# A nanobody against a haloacid dehalogenase family hydrolase

A tryptophan on one strand of the target, a haloacid dehalogenase family hydrolase from Lactobacillaceae, was the landmark of this site, with arginines from the starting nanobody gathered against it. The structures described here were modelled rather than measured, and every binding outcome is a prediction drawn from those models.

Target sequence: MDLTFDCYGTLLDTRAIRNWFLKISQQNNLDGQAAWHQFESWEDRLMYGEPTLPYLVLLKRNLAYIDMTLKTGTLFSDQLSQLIAAYQALEPWPEVVTTLRQLRLAGNWVILMSNSTPELMTAHLKSLGHQVDQVILPEQTGCYKPEIKFFKYAAQQVSHDHIHVAMGYWWDVIPCRKMGWPVVWINRNGLTAFADNQPTATLPNLTGLPKFIQQFSESN

Starting nanobody: DVQLVESGGGLVQPGGSLRLSCAYSGSTSDIRSIDWYRQAPGKERELVAGIYRIVGLPADSTNYADSVKGRFTISRDSAKNTVYLQMNSLKPEDTAVYYCNAEVRRNRLASDYWGQGTQVTVSS

Predicted complex (target, then binder):
């Protein structure tokens, strides 16, 4: 079966990026939450602006907007190389590599559907224990998730009997529902799904995923 | 139905260099990785370096054992169907038979193919 995965938050523990902003803020007597909240907000604004920016360009612009908003001169802009290194050092959640290996051994195809970029993906694939068979990125699709164009591009790459797996509710579960795709929501944060946009299944992490995939394949 | 042939092994002094070649042939379109393993006398075969083709990326991904990082470089020439292992700053501990392995994923199933091996000896 073809299995599509969200990467950031789903497979890789991105809390390290938040902690990176908190650390720089603390070292410079700034409100640590303000810089992180600005980063999150500007990422969304930049992802869906015109023209569509490559992710590393987006990161550079984001740091510049943080400096402008917080009046920090070039504090964050000067840190682009360090932010890229922090992304490259992202580690998987504890169960991820073992689970991806089990799924591949059972004959599944592991595909990332990620808002990342090829320049970062080499490090991410290494962190994921080389347990990924294919990637689908904005450089191929021309857009970022949750834009439906991303999912329509991916639909041409996957079998009809595929399953999507993601922590992102807005980025992944909602567009999967629009596409009529089976989606397993990796609800690491204990959130409540909207009544009118339920995932196919909800798991707290990847540990139960191989059993779910096996049972789903047998029923369909 | 994938064949692998290693070459480039030999005797070298400590601090020297060798370049190993792994030529692959046959049904090569489904090869996902080419890995170099080594086996010293009385030891188990261990991974040295790997080069992985990931659908959707323009460049190959690479991985190295900690013992060879910074000294060994894996690369691929797809036009020649050959993977190279450049081994620099060789140590006596690098003495082993070096094997290349191909992981093939066909119909989502994995199969491994092995070469015959090439001897590398690092000695004064």

Residues are numbered sequentially along each chain, not by an antibody convention. The binder's CDR3 loop lay beside that tryptophan, Trp109, among the target's charged Asp2, Arg104 and Asp133. Its CDR2 loop ran along target residues Asp133 to Val135 and reached a helix bearing Pro118, Met121 and Leu125. A script made each mutant from the best design so far, called the template.

## CDR3 salt bridges and the CDR2 backbone

My prediction for binder Arg108 to Leu was much weaker binding than in the starting template. The arginine had formed a salt bridge with target Asp2 while resting against Gly107 and Trp109. The mutant could not be placed reliably, so its contacts were unknown, but leucine has no polar group to offer an aspartate, which may explain the loss. Arg108 stayed.

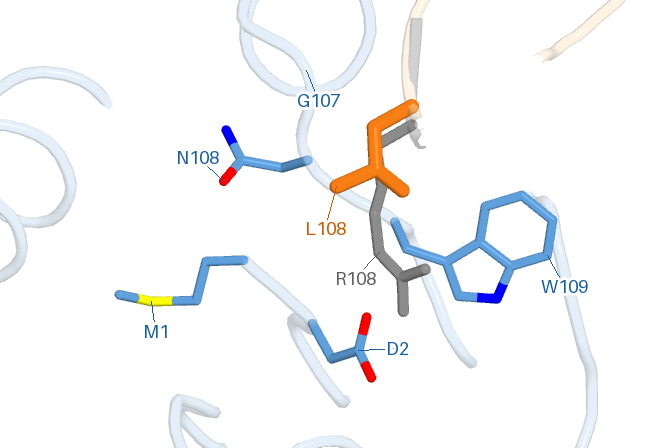
Binder Arg108 to Leu, with the old side chain in gray, the new one in orange, and target Met1, Asp2, Gly107, Asn108 and Trp109 in blue. Dashes in these pictures mark polar contacts in a single prediction; some don't hold up in repeat predictions, and the text doesn't count them.

The modelled interface for binder Pro58 to Arg was about as good as the template's. Neither residue touched the target consistently. A potentially repulsive approach between binder Lys69 and target Lys126 disappeared without evident benefit, and the change was not kept.

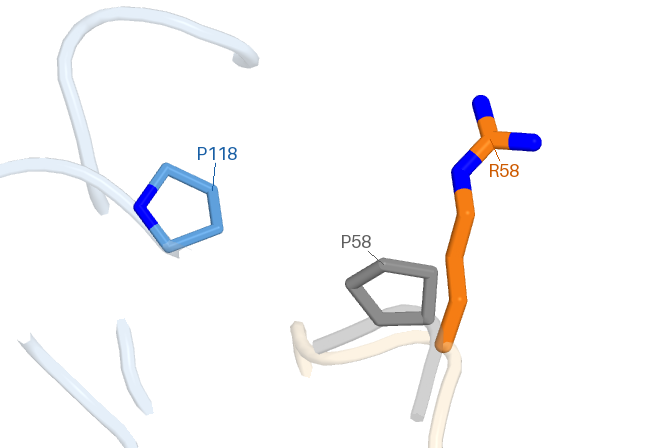
Binder Pro58 to Arg, shown with target Pro118.

For the binder's Gly56 to Ala mutant, predicted affinity declined. Glycine had only grazed target Val135 and Gln140, and the mutant had no dependable pose, so the contacts did not explain the result. Glycine permits backbone angles and tight spacing that even a methyl group can upset, and the loop may have needed that freedom. The template kept Gly56.

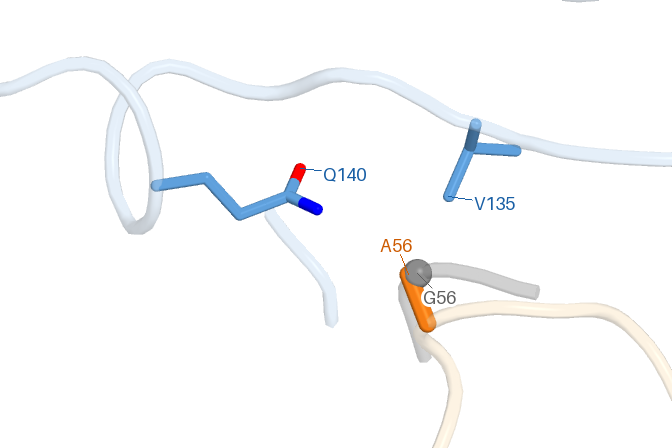
Binder Gly56 to Ala, beside target Val135 and Gln140.

Following the change of binder Arg108 to Val, predicted binding was reduced, though less severely than with leucine. Again, no convincing arrangement of the complex emerged. Both aliphatic replacements presumably lacked the reach and polarity to engage target Asp2 while covering Gly107 and Trp109, and the arginine remained.

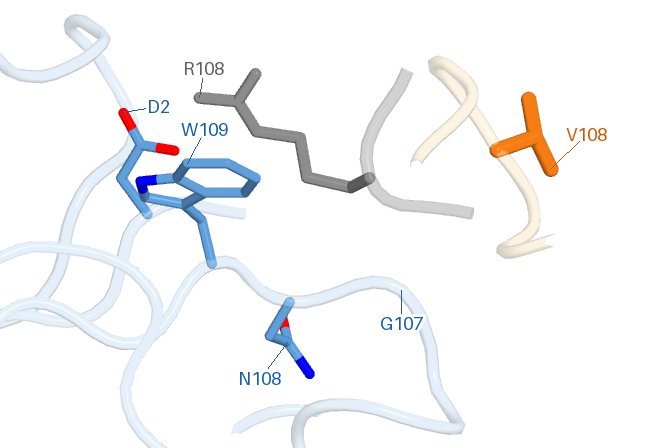
Binder Arg108 to Val, laid onto the template's pose, with target Asp2, Gly107, Asn108 and Trp109.

I would expect weaker binding from the next change, binder Glu103 to Val. Glutamate had formed a salt bridge with target Arg104, which valine cannot do, and the mutant's placement was uncertain. Because binder Arg105 also lay near target Arg104, the glutamate may have offset repulsion between the two positive charges. It was retained.

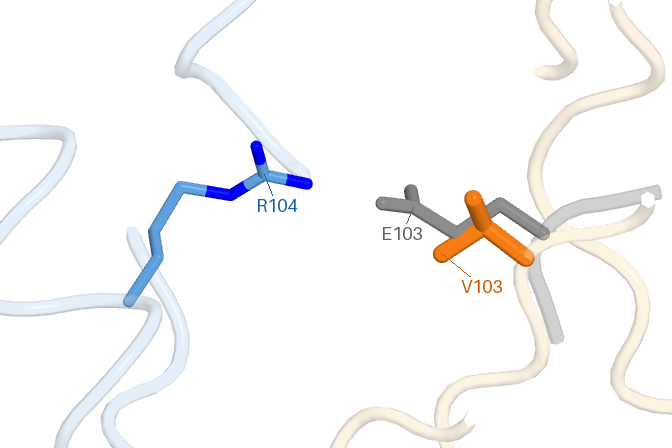
Binder Glu103 to Val, shown with target Arg104.

## CDR2 between helix and strand

The modelled interface for binder Ile54 to Phe was better than the template's. Isoleucine had touched target Leu125 and Gln134. Phenylalanine kept Leu125 and exchanged Gln134 for His130 and Val132, suggesting that a broad, flat ring fitted the surface where the helix gave way to a loop. Hydrogen bonds also appeared from binder Ser61 to target His130 and from binder Arg108 to target Ser159. This mutant became the template.

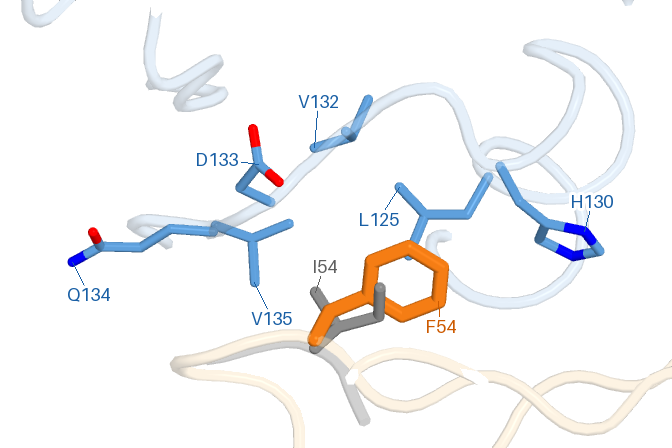
Binder Ile54 to Phe, among target Leu125, His130 and Val132 through Val135.

For the binder's Val55 to Lys mutant, computed affinity fell. Valine had leaned on target Gln134 while its backbone formed hydrogen bonds with the backbones of Asp133 and Val135, much as neighbouring strands pair. Lysine preserved the Gln134 and Val135 contacts but lost the bond to Asp133, perhaps because it supported that backbone shape less well. Binder Leu57 newly touched target Leu125, but the change was dropped.

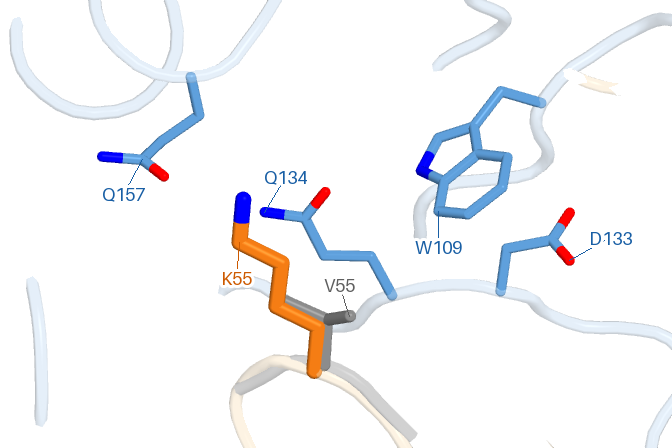
Binder Val55 to Lys, with target Trp109, Asp133, Gln134 and Gln157.

After binder Val55 was changed to Leu, predicted binding was greatly reduced. Leucine kept both backbone partners and the contact with target Gln134, and binder Leu57 again reached target Leu125, so the contacts did not account for the drop. One possibility is that valine's compact shape, branched at the beta carbon, favored the extended backbone used in strand pairing. Val55 stayed: a chemically conservative change need not be a harmless one.

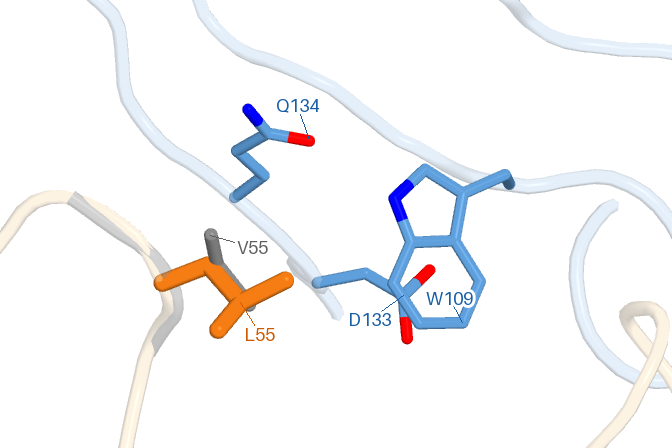
Binder Val55 to Leu, with target Trp109, Asp133 and Gln134.

My prediction for binder Leu57 to Phe was stronger binding. Leucine had lain against target Pro118, Met121 and Val135. The ring held those contacts and added Thr122, Leu125 and Leu137, probably covering more of the largely nonpolar patch between helix and strand. Binder Val55 also came to touch target Trp109. The template now carried both Phe54 and Phe57.

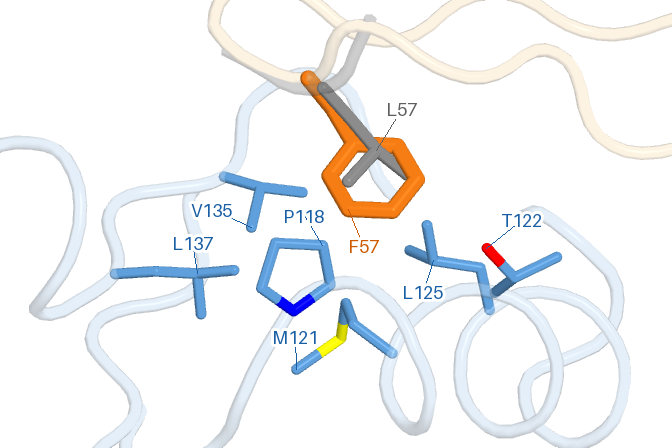
Binder Leu57 to Phe, among target Pro118, Met121, Thr122, Leu125, Val135 and Leu137.

## Around the target's Trp109 and His130

With binder Arg108 changed to Tyr, the modelled interface was roughly equal to the template's. By now the arginine touched target Met1, Gly107, Asn108 and Trp109, besides its salt bridge to Asp2 and hydrogen bond to Ser159. Tyrosine lay against Met1, Asp2, Gly107 and Trp109 and formed a hydrogen bond with Asp2, while binder Val55 lost contact with target Trp109. Set beside leucine and valine, this suggested that a long side chain with a hydrogen-bonding tip could serve without a positive charge. With no clear gain, Arg108 stayed.

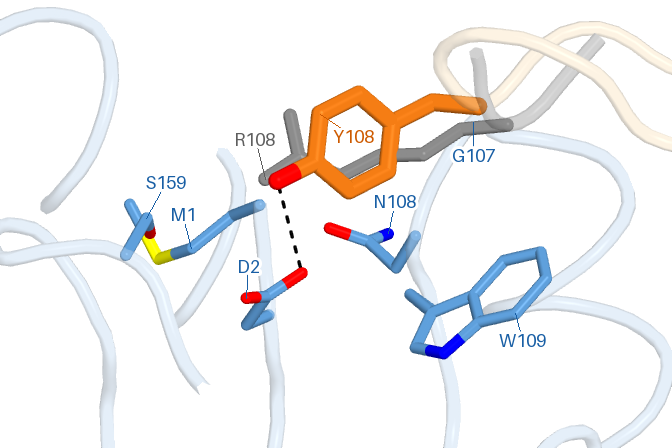
Binder Arg108 to Tyr, with target Met1, Asp2, Gly107, Asn108, Trp109 and Ser159.

For the binder's Phe54 to Lys mutant, predicted affinity dropped sharply. The ring had nestled against target Leu125, His130 and Val132, whereas the mutant found no trustworthy pose. Isoleucine had served here and phenylalanine had done better, so the likely problem was the cost of taking a charge out of water onto a mostly nonpolar surface. Phe54 was kept.

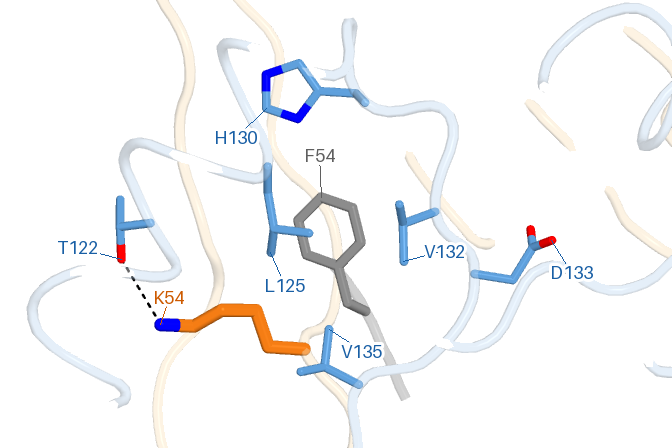
Binder Phe54 to Lys, with target Thr122, Leu125, His130, Val132, Asp133 and Val135.

Following the change of binder Arg106 to Lys, predicted binding was essentially unaltered. Neither side chain at this CDR3 position made lasting contact with the target, and both carry a positive charge, so there was probably little to disturb. The template was left as it was.

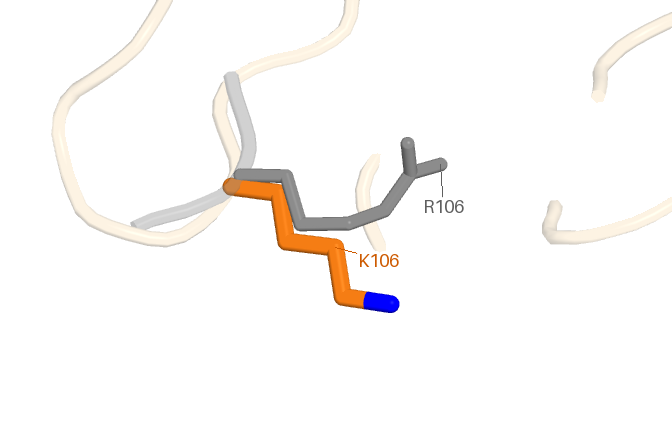
Binder Arg106 to Lys, with no target residue near enough to be drawn.

I would expect far weaker binding from the change of binder Val55 to Asn. Valine had rested on target Trp109 and Gln134 while pairing with the backbones of Asp133 and Val135, but the mutant could not be positioned with confidence. Asparagine is similar in size, yet polar and less inclined to form strands, so size alone seemed insufficient. The change was discarded.

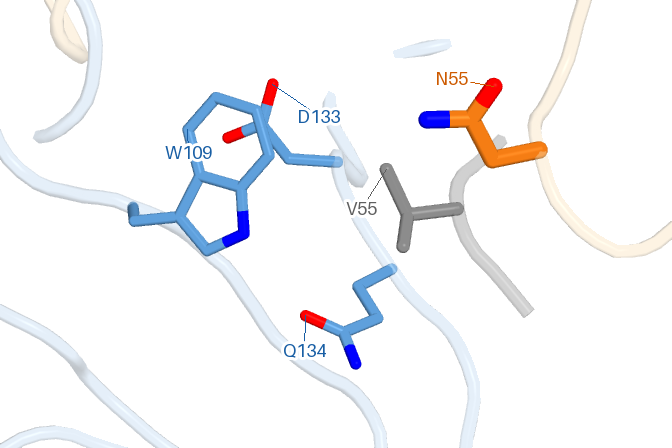
Binder Val55 to Asn, beside target Trp109, Asp133 and Gln134.

The computed interface for binder Val55 to His was worse than the template's. Histidine maintained the backbone pairing and the contact with target Gln134, but did not touch Trp109. That loss could not explain the whole series, since lysine and leucine had fallen short of a template that also lacked the contact. What all four replacements had given up was beta branching, a plausible but unproven cause. Valine remained.

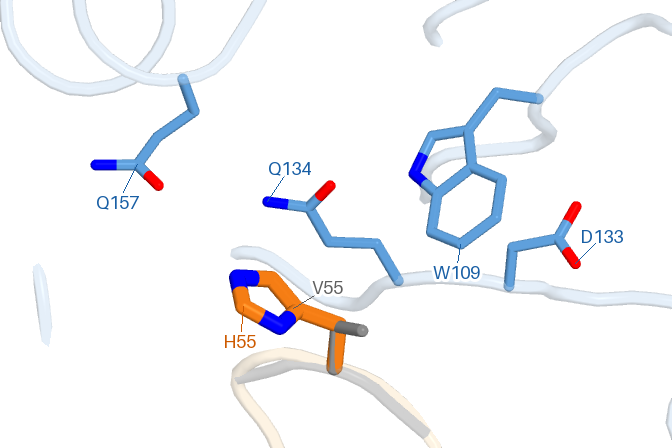
Binder Val55 to His, with target Trp109, Asp133, Gln134 and Gln157.

For the binder's Arg105 to Ile mutant, predicted affinity declined steeply. This CDR3 arginine had formed a salt bridge with target Asp133, donated hydrogen bonds to the backbones of Arg104 and Asn108, and pressed against Arg104 and Trp109. Isoleucine kept only Trp109. Binder Arg108 also lost target Met1, Gly107 and Ser159, while binder Arg32 gained hydrogen bonds to the backbones of target His130 and Val132 but approached the like-charged Arg104. The polar network around binder Arg105 apparently outweighed its own closeness to that positive charge, and the change was rejected.

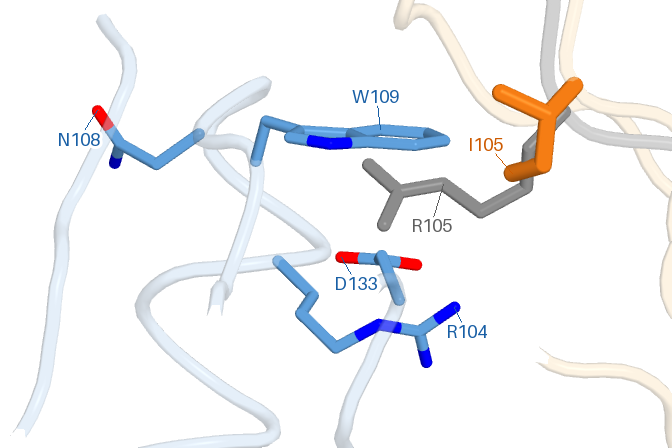
Binder Arg105 to Ile, with target Arg104, Asn108, Trp109 and Asp133.

## The whole interface

The best design carried Ile54 to Phe and Leu57 to Phe. It was predicted to bind far better than the starting nanobody, and its interface was modelled with confidence.

Final nanobody: DVQLVESGGGLVQPGGSLRLSCAYSGSTSDIRSIDWYRQAPGKERELVAGIYRFVGFPADSTNYADSVKGRFTISRDSAKNTVYLQMNSLKPEDTAVYYCNAEVRRNRLASDYWGQGTQVTVSS

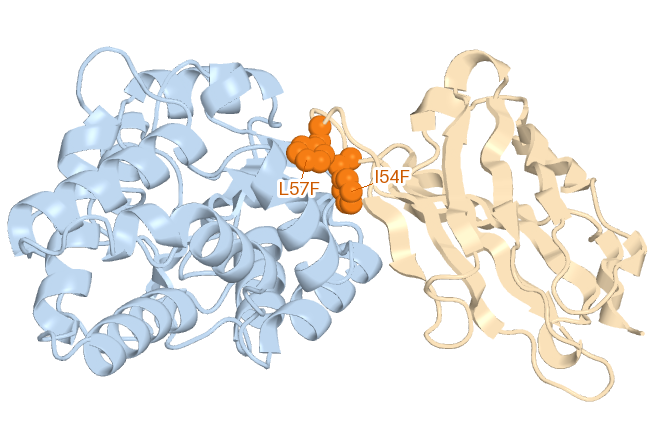
The final complex, with the target in pale blue, the binder in pale orange, and the side chains that differ from the start as orange spheres.

In the binder's CDR2, the predictions favored aromatic rings at positions 54 and 57, covering the largely nonpolar surface around target Leu125. Between them, they favored valine at 55, paired with the target's backbone, and glycine at 56, whose backbone formed a hydrogen bond with target Gln140 in the final model.

In CDR3, they favored glutamate at 103 facing target Arg104, arginine at 105 facing target Asp133, and a long hydrogen-bond donor at 108, either arginine or tyrosine, reaching past target Trp109 to Asp2. Binder positions 58 and 106 each tolerated the one change tried. The predictions argued against lysine at 54, any of the tested replacements at 55 and 56, and aliphatic side chains in place of the charged residues at 103, 105 and 108.